User: The target is a bacterial helix-turn-helix domain protein with this sequence: MSHRQELESARFAYDGLERVIHEKARLGILTSLATNAEGLRFAELKQLCALTDGNLNRHLRALAEAQLVVVDKVGEGRGSTTSVQLTEIGRQRFLEYLDELQRVVSDARPATQRLAPQS

The starting design is a 93-residue minibinder: SNISLKELRRRLDESFETMMSDDENLQELAMALAASQVLLYSMSFTPKDQKELVEILEKQKEINRKQGYTEQSEFLKKLIAALKKAIADLAAQ

Where do they meet?

Expert: Binder helix 2 lies along a largely nonpolar helical surface that includes target T31, A34, F94, L95, L98, L101 and V105. Binder helix 1 adds polar contacts with target D99, Q102, S106 and R109. All structures and binding changes here are computed predictions, not measurements.

User: Consider L33→V. Binder L33, in helix 2, nestles among target L98, L101, Q102 and V105. Does the mutation raise, lower or preserve binding?

Expert: It lowers predicted binding sharply, so the start remains the running best. No reliable pose emerges. Valine is shorter and suits helices less well, so it probably leaves this central site poorly filled.

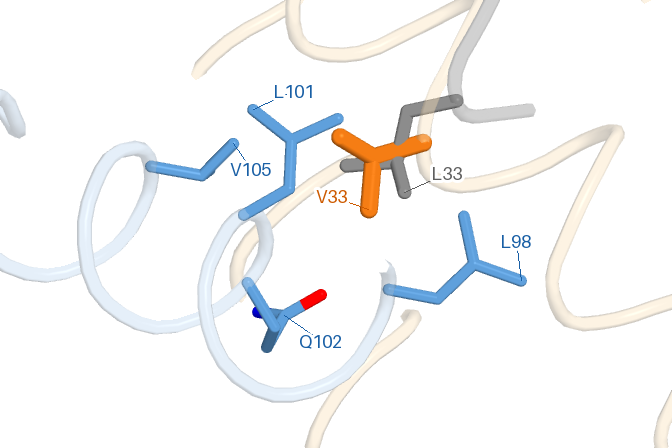
L33→V beside target L98, L101, Q102 and V105, with the old side chain gray, the new one orange and target residues blue. Throughout, dashed lines are the polar contacts of just the one model drawn; some don't hold up in repeat predictions, and the text doesn't count them.

User: Would you expect T18→V + D89→R to help the binder engage? T18, in helix 1, grazes target V105 and R109, while D89, in helix 4, has no stable contact.

Expert: Yes, it should help greatly, and this variant becomes the running best. V18 rests against target V105, and R89 hydrogen-bonds to the backbone of target T35. Either the nonpolar contact or arginine's reach could explain the gain.

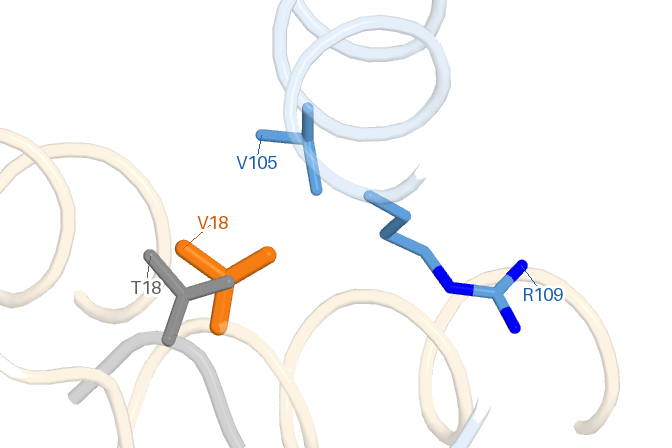
T18→V with target V105 and R109.

User: Binder L26, in helix 2, leans on target A108. Is the L26→K variant better, worse or a tie?

Expert: Worse, by prediction, so leucine stays. K26 still meets target A108, and binder V18 gains contact with target R109, so the contacts do not explain the decline.

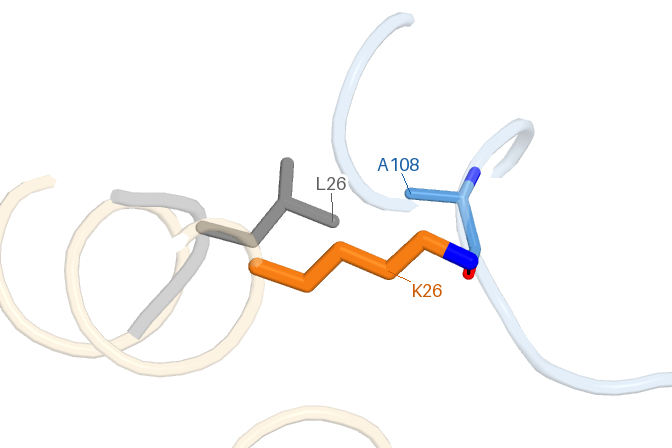
L26→K with target A108.

User: Consider L40→V, in helix 2, where leucine touches target A34, F94 and L95. Does binding rise, fall or hold?

Expert: It is predicted to rise, and V40 joins the running best. Valine sits against target T31 and A34, while binder V18 picks up target R109. A more compact side chain may let the helix settle more comfortably here.

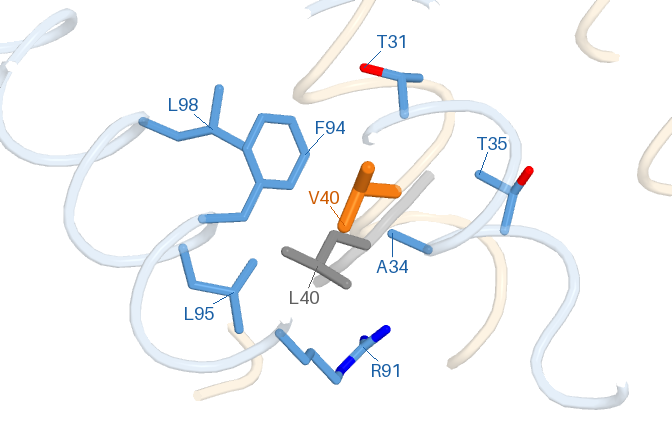
L40→V with nearby target residues including T31, A34, F94 and L95.

User: Should P47→S help engagement? This proline, in binder helix 3, has no lasting contact with the target.

Expert: No, predicted engagement seems unaffected, and the mutation is not kept. Serine makes no lasting contact either, so the position is probably too remote to matter much.

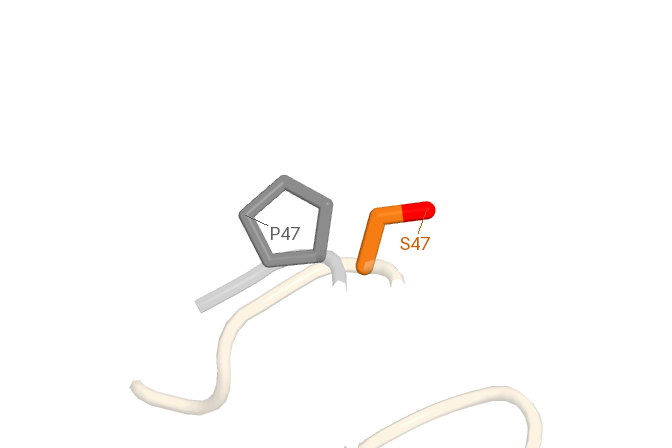
P47→S, with no target residue near enough to draw.

User: Tag S15→Q + L33→R as better, worse or tie. S15, in helix 1, brushes target Q102 and V105, and L33 presses against target L101, Q102 and V105.

Expert: Far worse in the prediction, and neither mutation is kept. The binder adopts a different pose, with Q15 making no stable contact. R33 lies against target L98, hydrogen-bonds to its backbone and to target Q102, and forms a salt bridge with target D99. These polar links probably cannot replace leucine's nonpolar fit, though Q15 may share the blame.

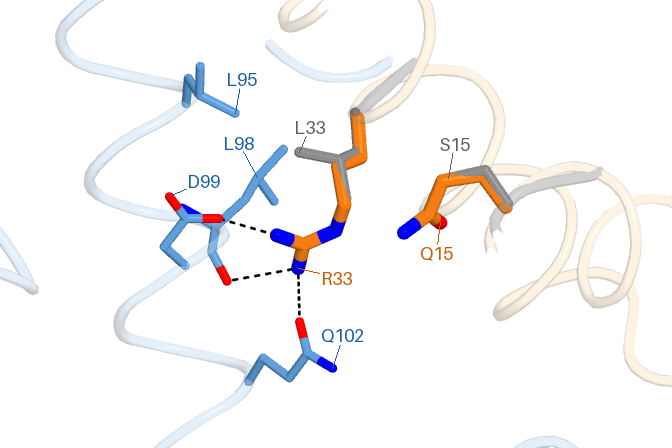
S15→Q + L33→R with target L95, L98, D99 and Q102, the old binder laid onto the new pose.

User: In helix 2, Q37 hydrogen-bonds to target Q102 and L39 touches target T31. Does Q37→R + L39→M raise, lower or preserve binding?

Expert: It lowers computed binding greatly, so the running best stands. M39 still touches target T31. R37 keeps the bond to target Q102, contacts target L98, bonds to its backbone and pairs with target D99. Burying a charge beside a leucine may be costly, but the contacts alone do not account for the loss.

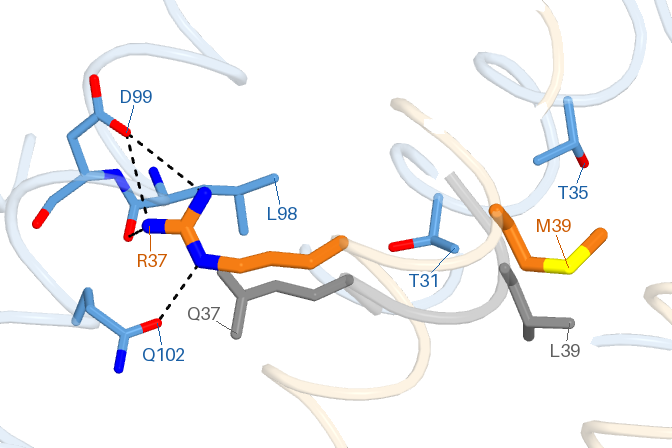
Q37→R + L39→M with target T31, T35, L98, D99 and Q102.

User: Would you expect E14→Y + S36→Y to help? E14, in helix 1, hydrogen-bonds to target Q102 and S106 and forms a salt bridge with R109. S36, in helix 2, hydrogen-bonds to target T31 and touches L98.

Expert: No, it should hinder engagement severely, and both are dropped. Y14 merely rests on target R109, Y36 meets target L27, T31 and L98, and binder V18 loses target V105. Trading hydrogen bonds and a charge pair for bulky rings is the likely cost, with each mutation's share unknown.

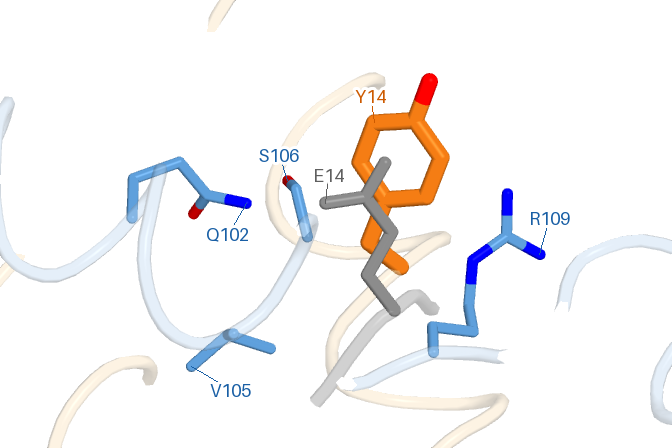
E14→Y with target Q102, V105, S106 and R109.

User: Better, worse or tie for E17→D + S36→V? E17, in helix 1, forms a salt bridge with target R109, and S36 again starts out bonded to target T31.

Expert: Worse, as modelled, so neither is kept. D17 preserves the salt bridge, and binder R11 gains a backbone hydrogen bond with target Q102. V36 contacts target T31, F94 and L98 but has no hydroxyl to bond with T31, which plausibly contributes to the drop.

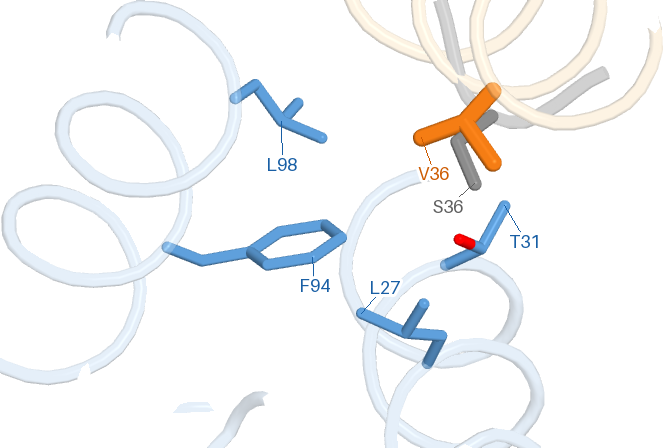
S36→V with target L27, T31, F94 and L98.

User: Consider L26→A + R89→K. L26 touches target A108, and in the running best R89 hydrogen-bonds to N36 in a target loop. What happens to binding?

Expert: Predicted binding is preserved, and the running best is unchanged. A26 only skims target A108, while K89 keeps the bond to target N36 and adds a salt bridge with target E38. Both mutations may be tolerated, or a loss and a gain may cancel.

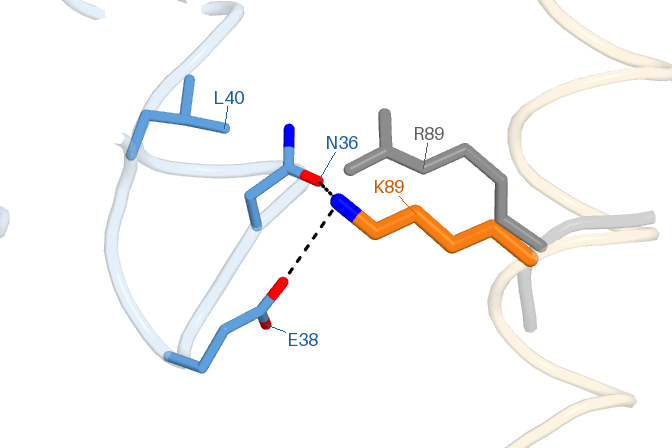
R89→K with target N36, E38 and L40.

User: Should S15→L + L33→W help? S15 lies at the fringe of target Q102 and V105, while L33 sits against target L101, Q102 and V105.

Expert: No, it is expected to hinder engagement, and is set aside. L15 reaches target V105, and W33 meets L101 and V105. Binder E28 gains a salt bridge with target K24, and binder Q37 and V40 gain contacts with target L98. However, V18 loses target V105 and R109, and L26 loses target A108. The larger side chains may prop that part of the binder away.

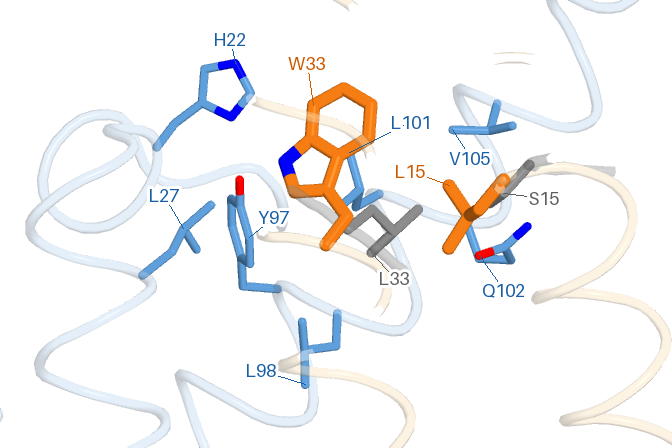
S15→L + L33→W with target residues including L98, L101, Q102 and V105.

User: Tag V18→Y + L33→Y as better, worse or tie. V18 contacts target V105 and R109, and L33 contacts target L101, Q102 and V105.

Expert: Far worse, by prediction, and neither is carried forward. There is no dependable pose from which to read contacts. Both positions face target V105, so the tyrosines may crowd that patch.

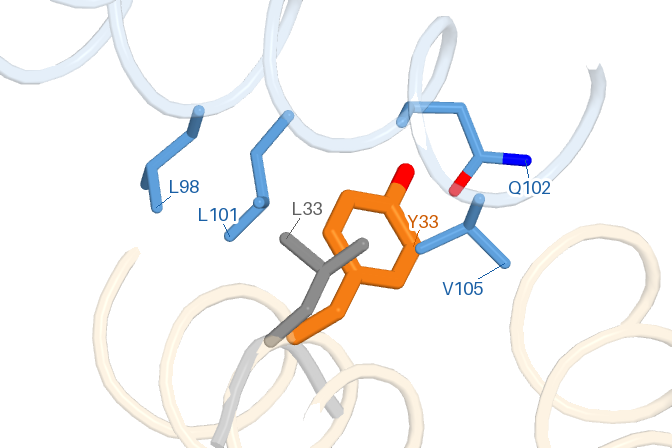
L33→Y with target L98, L101, Q102 and V105.

User: Consider S36→A alone, at the serine that bonds to target T31 and touches L98. Does it raise, lower or preserve binding?

Expert: It lowers predicted binding, so serine stays. A36 still touches target L98 and binder E28 pairs with target K24, but the T31 hydrogen bond is gone. Since alanine is small and favors helices, the hydroxyl itself probably matters, consistent with the valine and tyrosine variants.

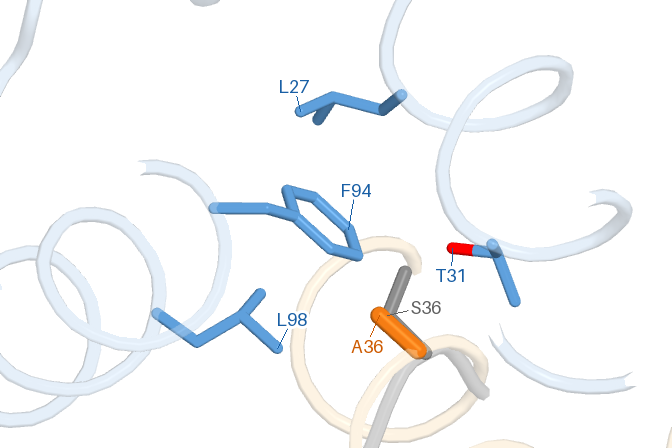
S36→A with target L27, T31, F94 and L98.

User: Would L26→K help now that the binder carries V40? L26 still rests on target A108.

Expert: No, modelled engagement seems unaffected, and L26 remains. Lysine keeps the contact with target A108, probably through its nonpolar stem. The same mutation fares worse before L40→V, so its effect may depend on context, but it helps in neither setting.

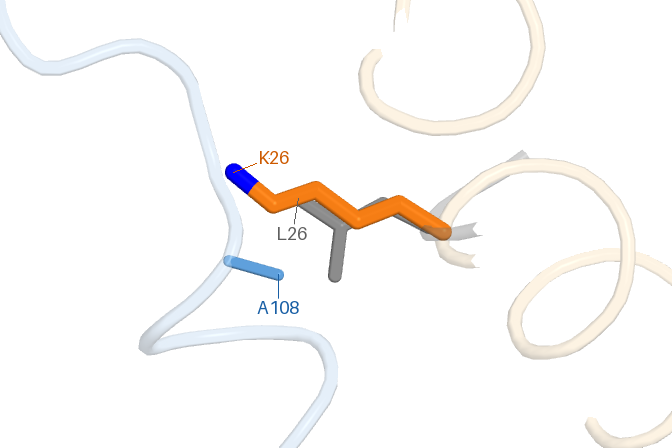
L26→K with target A108.

User: Is V40→I + Y41→R better, worse or a tie? V40 touches target T31 and A34, and its helix 2 neighbor Y41 lies on target L95.

Expert: A predicted tie, so neither is adopted. I40 adds contact with target F94, R41 trades target L95 for a salt bridge with D99, and binder R11 gains a backbone hydrogen bond with target Q102. The new interactions may simply offset the lost aromatic contact.

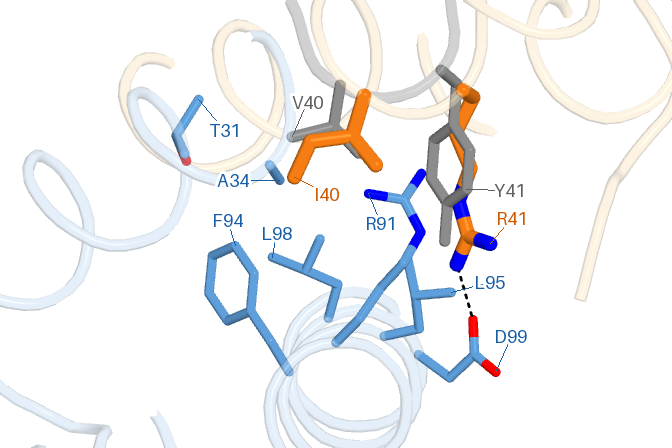
V40→I + Y41→R with target residues including T31, A34, F94, L95 and D99.

User: Consider V18→A + M43→V. V18 meets target V105 and R109, and M43, in helix 2, meets target T35. Does binding rise, fall or hold?

Expert: It holds in the prediction, and the running best stays. A18 only brushes target V105 and R109, and V43 has no persistent contact. Neither original contact seems essential, which hints that R89 matters in the earlier T18→V + D89→R gain without establishing it.

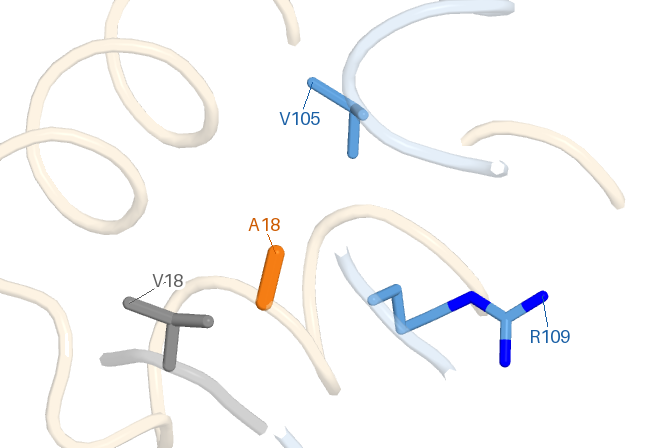
V18→A with target V105 and R109.

User: Would you expect D13→E + A86→L to help? Neither D13, in helix 1, nor A86, in helix 4, makes a stable target contact.

Expert: Yes, it should help, and both enter the running best. L86 reaches target T35, while E13 still has no stable contact. The longer leucine plausibly extends the interface, though glutamate could also contribute by stabilizing its helix.

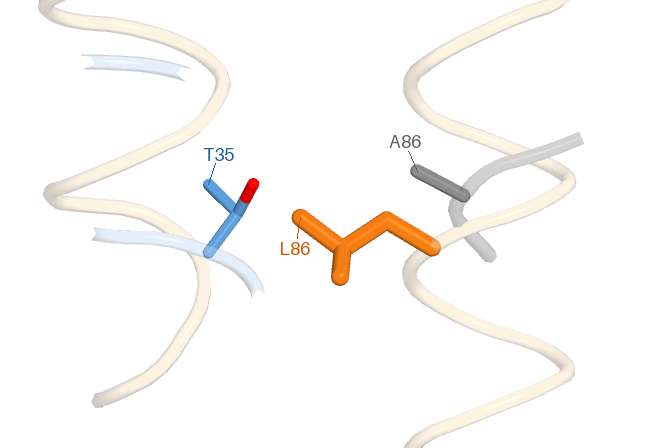
A86→L with target T35.

User: Tag L39→T + R89→A as better, worse or tie. L39 touches target T31, and R89 now hydrogen-bonds to the backbone of target T35.

Expert: Worse, as computed, so both are dropped. T39 touches target T31 and T35, but A89 makes no lasting contact and binder L86 loses T35. Helix 4 probably loosens its hold, although a cost from T39 cannot be excluded.

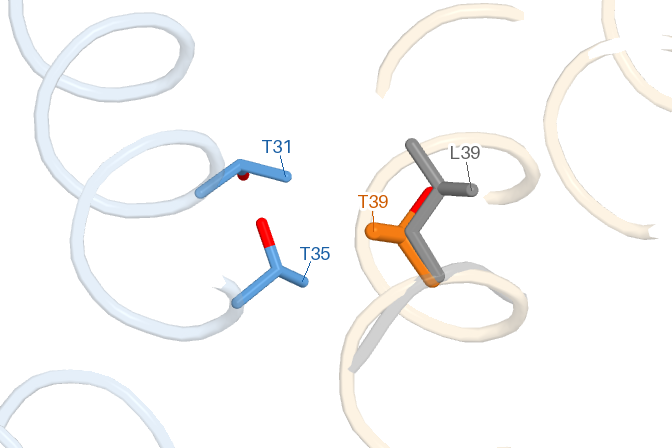
L39→T with target T31 and T35.

User: Consider M20→E + N25→D, in helices 1 and 2, where neither residue contacts the target consistently. Does it raise, lower or preserve binding?

Expert: It preserves predicted binding and is not kept. Neither new acidic side chain finds a steady partner on the target, which likely explains why little changes.

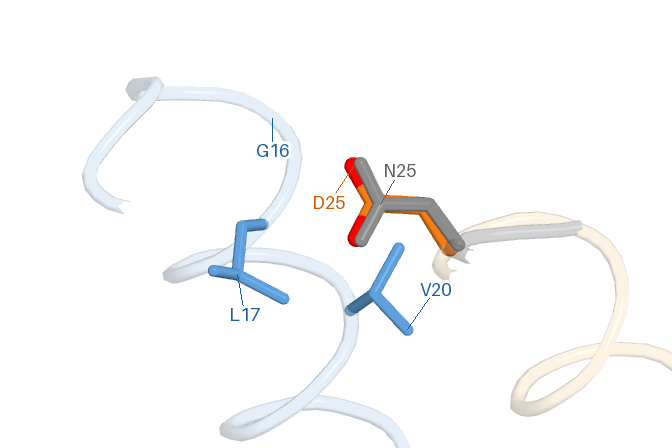
N25→D with target G16, L17 and V20, the old binder laid onto the new pose.

User: Which design is best overall?

Expert: The variant carrying D13→E + T18→V + L40→V + A86→L + D89→R. It is predicted to bind far better than the start, with a confidently modelled interface.

Its sequence is: SNISLKELRRRLEESFEVMMSDDENLQELAMALAASQVLVYSMSFTPKDQKELVEILEKQKEINRKQGYTEQSEFLKKLIAALKKLIARLAAQ

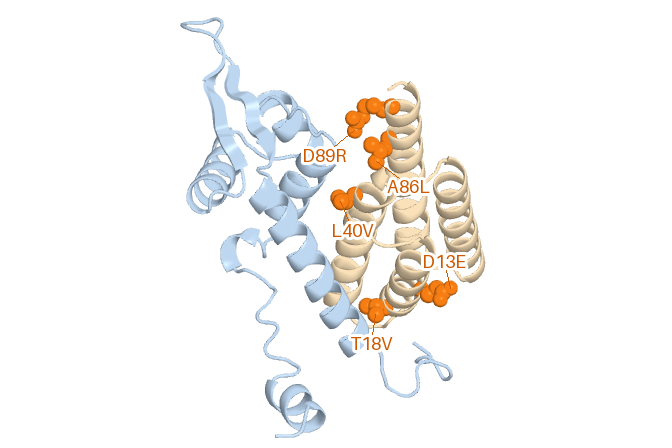
The whole final complex, with the target pale blue, the binder pale orange and side chains that differ from the start as orange spheres.

User: What does this target want from a binder?

Expert: The predictions favor a closely fitted nonpolar center on helix 2, with leucine at binder position 33 against target L98, L101, Q102 and V105. Every variant with a smaller, charged or aromatic residue there fares worse. Nearby, they favor serine at 36, whose hydroxyl bonds to target T31, and keeping Q37 and L39 against target Q102 and T31. At 40, valine does better than leucine.

Around that center, the favored design matches charges, with binder R11 facing target D99 and binder E14 and E17 facing target R109. Binder V18 covers target V105, while L86 and R89 bring helix 4 onto target T35 through nonpolar contact and a backbone hydrogen bond. These last mutations come from paired changes, so their separate worth is uncertain.

The predictions argue against crowding the patch around target V105, placing arginine beside target L98, or giving up the polar contacts of binder E14, S36 and R89. Extra contacts alone are no guarantee: several variants gain a salt bridge and are still predicted to bind worse.